Designing a minibinder for a phi13 family phage major tail protein

The starting design is a 67-residue minibinder that rests against a phage major tail protein (phi13 family, from Bacillaceae), mainly through its first two helices. All structures and binding effects here are computed, and none has been tested experimentally.

Target sequence: MAGVVIGAKKPHFAILTSDGATPVYEVPVKMGKAINITITPNINTNTLYADDQASETNTALGAIEVAIELDQLSSDVRQQLLGITKNADGVLEYKAEQNAPYVAFGFESPLSTGGDRLTWMLKGQFSIPADSYQTKGESVEYQTKTINGTFVVREDENWKYEVDSNDPEVNADVIANWFNAVYAPTPAV

Starting binder: SDRELRRLVAFIRFVGGLPGLSAEQVEEFIRQVEEVVSPEMREMIRPALEQLERQRDRLRAEAAAAQ

Co-folded model of the target and the binder:
């Protein structure tokens, strides 16, 4: 299926530190200025091929590939998204095993009716494109950058939260605080 | 396996909710899902697939009415 292109602004990420009945995120961090986001559904199987096991499809089949075009990608943001450690000597340590944390990815997109749609994609992981290694030793902070991420459903079966800023039924405090913390529903009283 | 079912249904619902989908994109996605899931899983997700089929049909009707 062809990807869907979304013009977006205020890109943020928040590290997911616990995924379960009560998800926990760190405070959101602004990533720069997004120009475009391309969202491409990807459905693949890692199911072991066997007749007795055919009834159990691996739920990792469903993932959303995200390509984010940013105006810049600072070294600090890149290190956090990719799980790159800067040691006490200031040296960046790249490991054979990818240690990128899971994150939520948040943004807003303009509505044709006025106002904005505010979105949190709740669980994903960004990756290093092969080409980015060629520039790390000279200069790492540049012009337009594209980063790729893979997003999956959270353990509580939530995929995303979204709200329209011009919806009269929406709590104004939710809109005002959208990027101050990843939205968490209030438990019923 | 209830958990695996619910996660797959959530994925299907997310894709169906993407903005600006065409009927052709929805139909292609349905085919991709049906190609990768077992016959048993296909029956278990049938309600979610039927929802996508209704969306495809609505998008087709809207496109025909615009002509």
């Amino acid at each position: 299926m062809a990807g869907v292109v979304i013009g977006a602004k205020k890109p943020h990420f928040a590290i997911l530190t616990s995924d379960g009945a009560t998800p926990v995120y760190e405070v959101p961090v602004k990533m720069g200025k997004a120009i475009n986001i391309t969202i491409t559904p990807n459905i693949n199987t890692n199911t072991l091929y066997a007749d007795d096991q055919a009834s159990e499809t691996n739920t990792a089949l469903g993932a959303i590939e995200v390509a984010i075009e940013l105006d810049q990608l600072s070294s600090d943001v890149r290190q956090q998204l990719l799980g790159i450690t800067k040691n006490a000597d200031g040296v960046l340590e790249y490991k054979a095993e990818q240690n990128a944390p899971y994150v939520a990815f948040g943004f807003e997109s303009p509505l044709s009716t006025g106002g904005d749609r505010l979105t949190w994609m709740l669980k994903g992981q960004f990756s290093i494109p092969a080409d980015s290694y060629q520039t790390k030793g000279e200069s790492v902070e540049y012009q337009t950058k594209t980063i790729n991420g893979t997003f999956v459903v959270r353990e509580d079966e939530n995929w995303k939260y979204e709200v329209d800023s011009n919806d009269p039924e929406v709590n104004a405090d939710v809109i005002a605080n959208w990027f101050n913390a990843v939205y968490a529903p209030t438990p019923a009283v | 396996s209830d958990r695996e079912l619910r996660r797959l249904v959530a994925f299907i619902r997310f894709v169906g909710g993407l903005p600006g989908l065409s009927a052709e994109q929805v139909e292609e996605f349905i085919r991709q899902v049906e190609e990768v899931v077992s016959p048993e899983m296909r029956e278990m997700i049938r309600p979610a697939l039927e929802q996508l089929e209704r969306q495809r049909d609505r998008l087709r009707a809207e496109a025909a009415a615009a002509q």

The binder's first helix sets F11 and F14 against a hydrophobic patch around target I64 and W159, while its arginines pair with target E155 and E157. The second helix meets target M1 and I43. Each round makes substitutions in the reference, the best design so far. Substituted residues are always the binder's, and those they touch are the target's.

1. Q: What follows from R to W at position 7, F to L at 11 and F to Y at 14? R7 touches V153 and pairs with E155, while both phenylalanines contact I64 and W159. A: The design is predicted to bind far better and becomes the reference. The pose shifts: W7 lies against V152, V153 and W159 and hydrogen-bonds to the G62 backbone, L11 meets G62 and I64, and Y14 spans I39, P41, I64 and W159. Together they probably fit this nonpolar surface more closely.

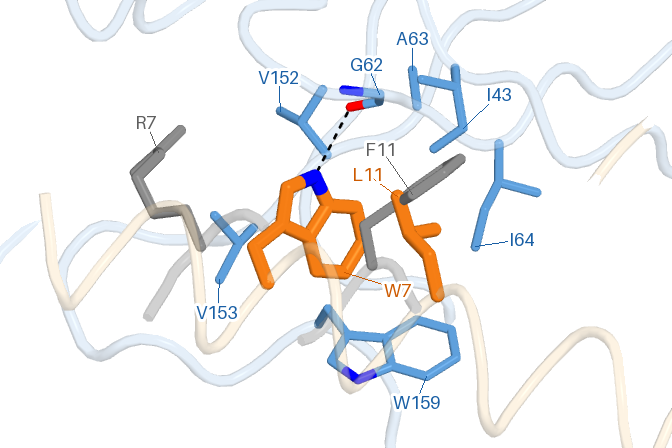
F to L at 11 and R to W at 7 near target G62, I64 and W159, with old side chains gray, new ones orange and target residues blue. Each close-up shows one of several predicted models, with close polar atoms joined by dashes; only those that persist from model to model count as bonds in the text.

2. Q: How about R to S at position 3, E to W at 4 and V to I at 33? R3 hydrogen-bonds to the R154 and E155 backbone, E4 touches L61, and V33 touches I43. A: This comes out far behind in the prediction, with no reliable placement. Serine may be too short to replace arginine's bonds.

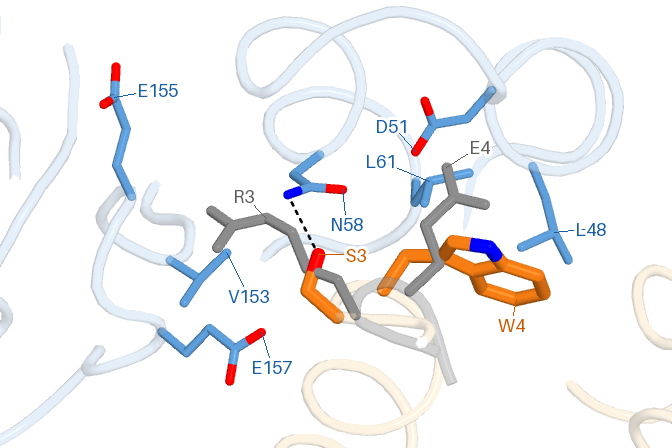
E to W at 4 and R to S at 3 near target L61, E155 and E157.

3. Q: What about L to I at position 5, R to K at 6, Y to Q at 14 and L to F at 18? L5 grazes L61, R6 pairs with E157, Y14 covers the hydrophobic patch, and L18 touches P41. A: Predicted binding is much worse, and the pose is uncertain. Losing the ring at 14 is one plausible cause.

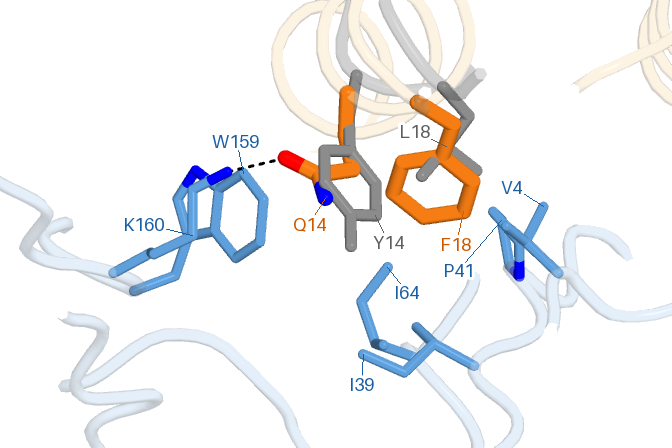
Y to Q at 14 and L to F at 18 near target I39, P41 and W159.

4. Q: And L to E at position 5, W to E at 7 and Y to Q at 14? L5 brushes L61, and both aromatics contact W159. A: The set is predicted to destabilize the complex greatly. No dependable pose emerges, perhaps because polar groups now face a hydrophobic surface.

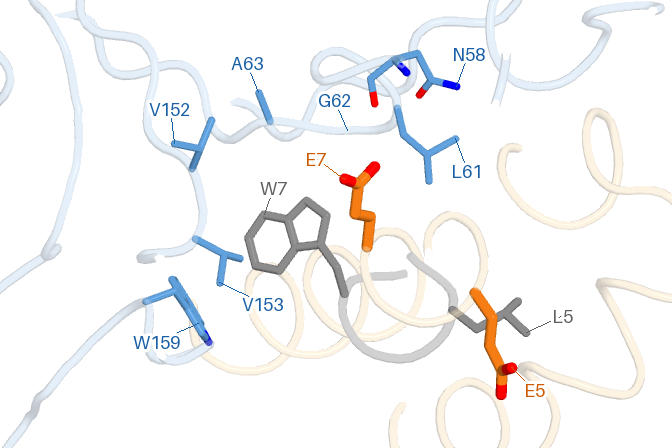
W to E at 7 and L to E at 5 near target L61, V153 and W159.

5. Q: Consider W to R at position 7, L to V at 11, L to I at 21 and Q to V at 25. W7 and L11 meet G62, L21 touches M1 and V4, and Q25 hydrogen-bonds to the A2 backbone. What happens? A: The design falls far behind in the prediction, its placement unresolved. It likely misses tryptophan's broad face, and valine's side chain cannot hydrogen-bond.

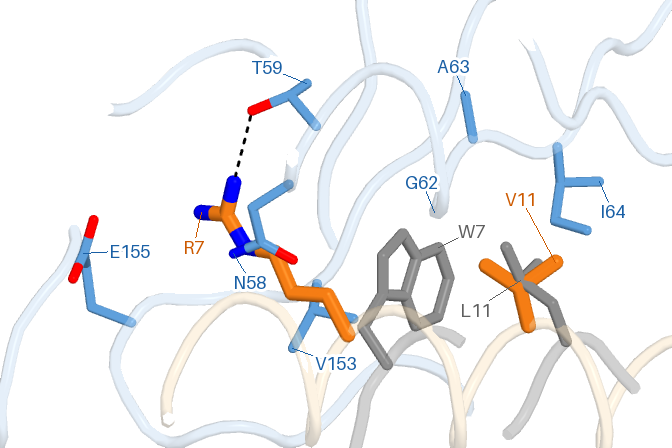
W to R at 7 and L to V at 11 near target G62, I64 and V153.

6. Q: What comes of L to M at position 5 and V to A at 26? L5 skims L61, and V26 has no lasting contact. A: The pair is predicted to bind better and is carried forward. M5 and A26 remain peripheral. Binder V15 and Q25 gain contact with target M1, and binder L18 with target V4, while binder L21 loses both. These contacts do not clearly explain the gain.

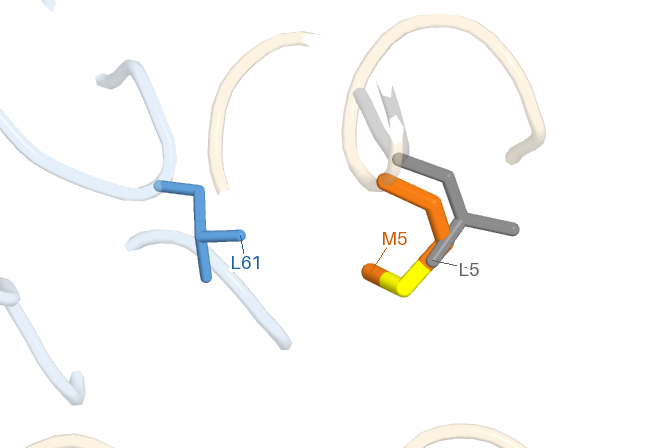
L to M at 5 beside target L61.

7. Q: What of D to P at position 2, G to S at 17, R to E at 31 and V to I at 37, none in steady contact with the target? A: They are predicted to stabilize the complex and join the reference. The new residues also stay clear, though binder E28 gains a hydrogen bond to the target's A2 backbone. The benefit may come indirectly, through the binder's fold.

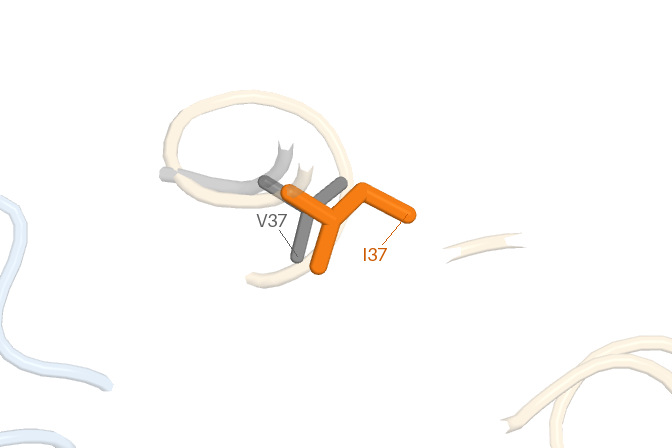
V to I at 37, with no target residue close enough to draw.

8. Q: Take A to L at position 10, Q to K at 25, F to I at 29 and Q to L at 32. A10 grazes W159, Q25 bonds to the A2 and G3 backbone, F29 touches M1 and P41 through I43, and Q32 bonds to the I43 backbone. What results? A: Much worse binding is predicted, without a trustworthy pose. Removing the glutamines and the ring may loosen the second helix's grip.

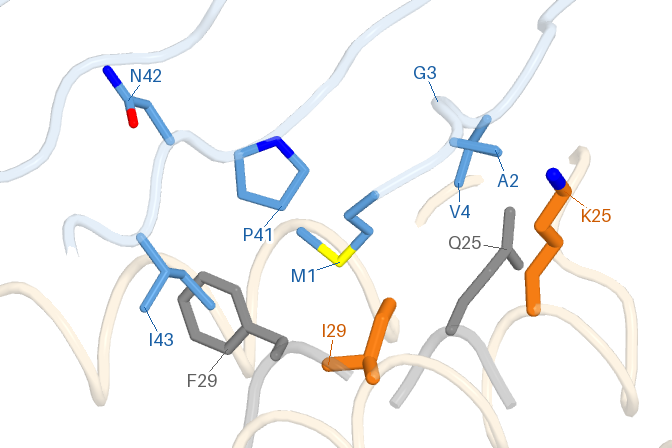
Q to K at 25 and F to I at 29 near target M1, A2 and P41.

9. Q: What happens with Y to E at position 14, Q to V at 25, E to R at 28 and Q to R at 32? Y14 covers the patch, and the others bond to backbone at A2, G3 or I43. A: The design comes out far behind in the prediction. E14 forms a salt bridge with K160 but leaves I39, P41 and I64. R32 keeps its bond, while V25 and R28 lose theirs. The new charge pair apparently cannot repay these losses.

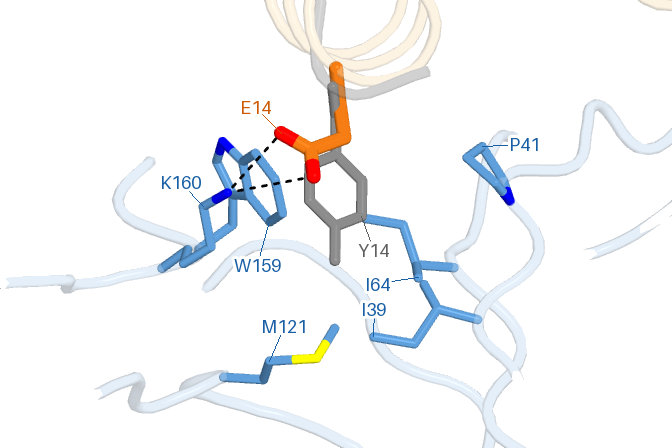
Y to E at 14 near target I64, W159 and K160.

10. Q: How do R to E at position 3, Y to E at 14, P to K at 19 and L to I at 21 fare? R3 pairs with E157, Y14 covers the patch, and P19 and L21 brush the target's N-terminal stretch. A: They are predicted to destabilize the complex substantially. I21 gains contact with M1 and V4, and K19 stays marginal. E14 again trades hydrophobic contact for K160, and E3 probably repels nearby E157.

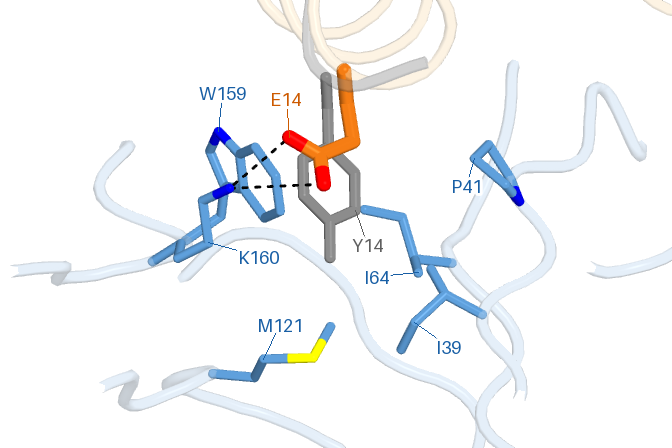
Y to E at 14 near target P41, W159 and K160.

11. Q: What about W to R at position 7, L to T at 11 and Y to E at 14, all now touching I64? A: The trio is predicted to bind far worse. R7 keeps the G62 bond but leaves I64, V153 and W159. T11 hydrogen-bonds to the A63 backbone, and E14 to W159 while pairing with K160. Polar bonds seem a poor exchange for hydrophobic coverage here.

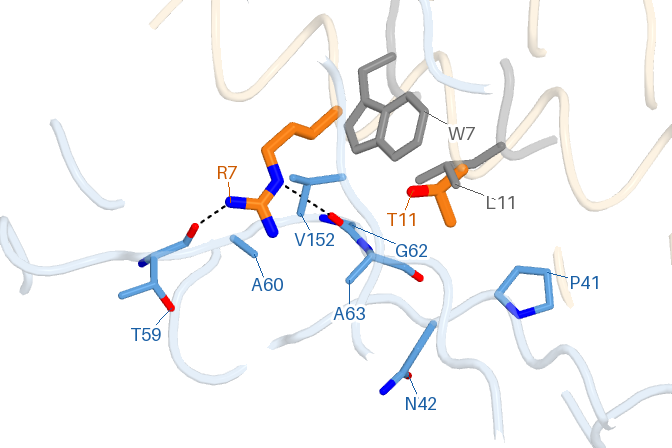
W to R at 7 and L to T at 11 near target G62, A63 and V152.

12. Q: And Y to W at position 14, V to F at 15, E to Y at 28 and Q to W at 32? Y14 and V15 touch P41, while E28 and Q32 bond to the A2 and I43 backbone. A: The prediction puts this far behind. W14 reaches M121 but leaves P41, F15 adds V4, and both backbone bonds vanish. Extra bulk may disturb the fit.

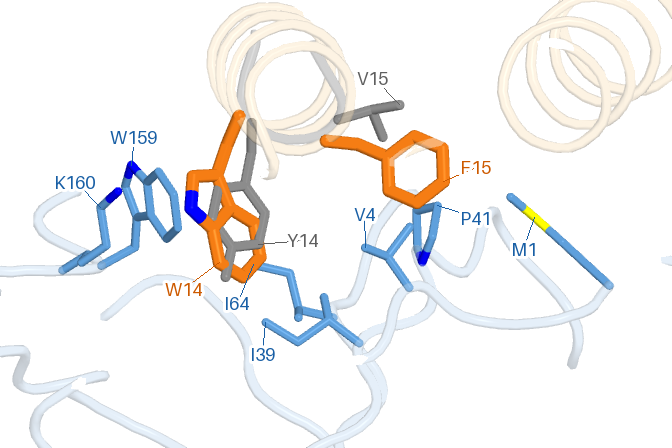
Y to W at 14 and V to F at 15 near target V4, P41 and W159.

13. Q: What follows from E to S at position 4, which touches L61, and Q to F at 32, which bonds to the I43 backbone? A: Predicted binding is far worse. S4 and F32 keep their neighbors, but the hydrogen bond goes, and binder Y14 and L18 lose target P41. That bond may help seat the binder.

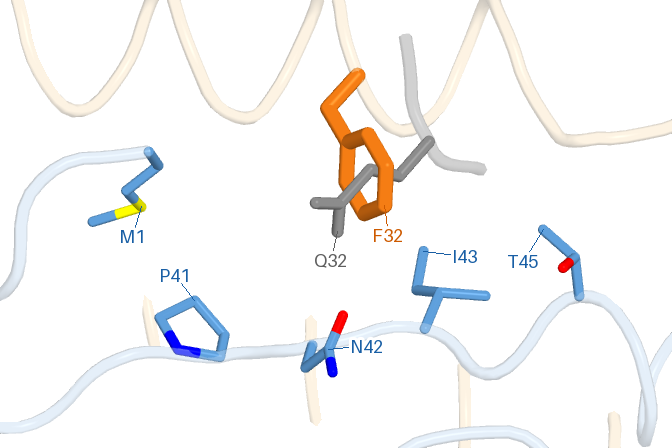
Q to F at 32 near target N42 and I43.

14. Q: Consider W to D at position 7, L to F at 11, Y to N at 14 and Q to E at 32. The first three touch I64, and Q32 bonds to I43. What results? A: The complex is predicted to be greatly destabilized, with no settled pose. Short polar side chains at 7 and 14 probably leave the patch uncovered.

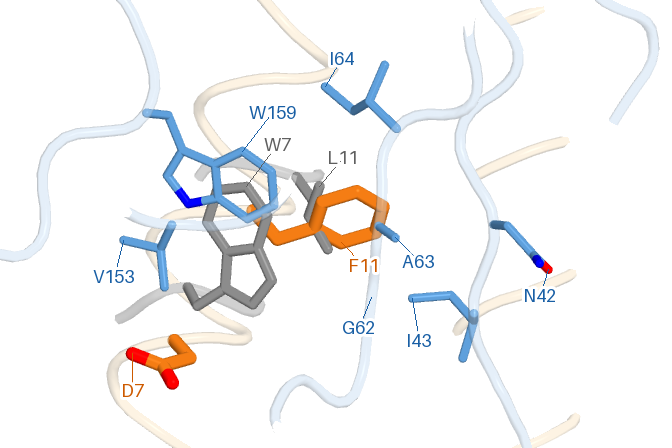
L to F at 11 and W to D at 7 near target I64, V153 and W159.

15. Q: How about R to E at position 3, Q to A at 25 and F to M at 29? R3 pairs with E157, Q25 bonds to A2 and G3, and F29 spans M1 and P41 through I43. A: This is predicted to bind much worse. M29 keeps most contacts, but A25 loses its bonds and E3 sits near like-charged E157. Both ends of the interface probably suffer.

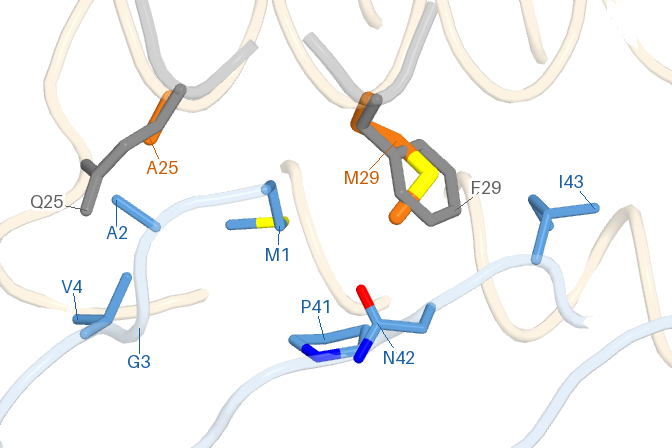
F to M at 29 and Q to A at 25 near target M1, A2 and I43.

16. Q: What of A to L at position 10, which skims W159, and Y to I at 14, which covers the patch? A: The pair comes out far behind in the prediction, with placement uncertain. Leucine may crowd W159, or isoleucine may lack the ring's reach.

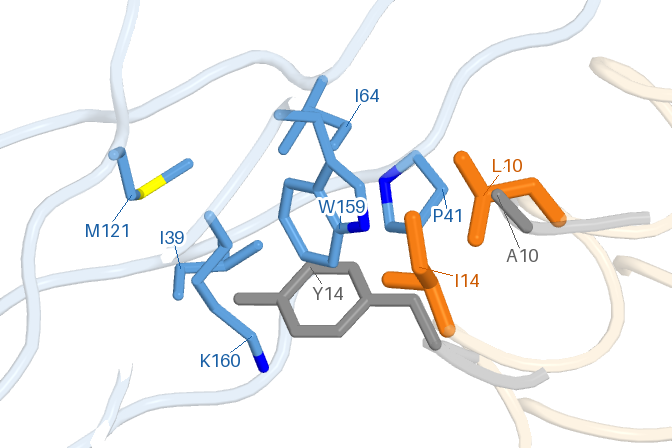
Y to I at 14 and A to L at 10 near target I64 and W159.

17. Q: What comes of R to E at position 6, Y to H at 14, E to Y at 28 and F to K at 29? R6 pairs with E157, Y14 covers the patch, and E28 and F29 touch M1. A: Far worse binding is predicted, and no reliable pose appears. E6 may repel E157, and K29 would bring charge to a nonpolar site.

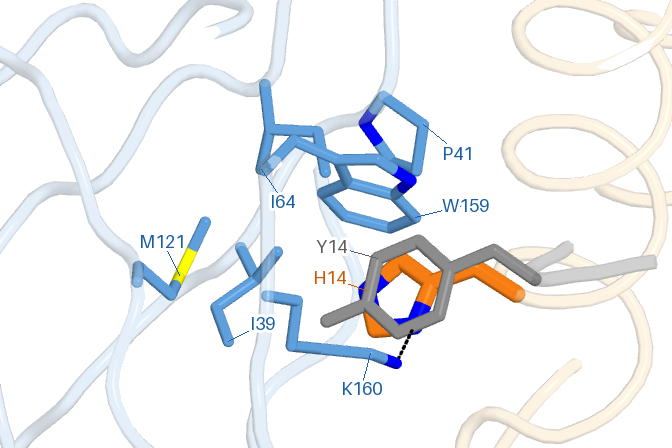
Y to H at 14 near target I39, I64 and W159.

The best design is the reference from round 7, which carries the substitutions of rounds 1, 6 and 7. It is predicted to bind far better than the start, with a confidently modeled interface.

Final binder: SPREMRWLVALIRYVGSLPGLSAEQAEEFIEQVEEVISPEMREMIRPALEQLERQRDRLRAEAAAAQ

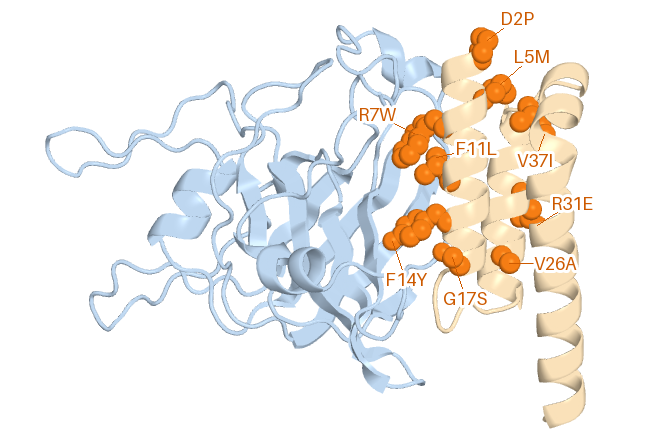
The final complex, with the target pale blue, the binder pale orange and side chains that differ from the start as orange spheres.

Because substitutions came in groups, each position's role is an inference. The predictions favor a hydrophobic center on the binder: tryptophan at 7 against target V152, V153 and W159, leucine at 11 against G62 and I64, and tyrosine at 14 across I39, P41, I64 and W159. Binder V15, L18 and F29 extend this cover around target P41. At the edges, the predictions favor arginines at 3 and 6 facing target E157, and Q25, E28 and Q32 hydrogen-bonding to the target's backbone at A2, G3 and I43. They argue against small polar or charged residues in the center, acids near target E157, and added bulk at the cost of those backbone bonds.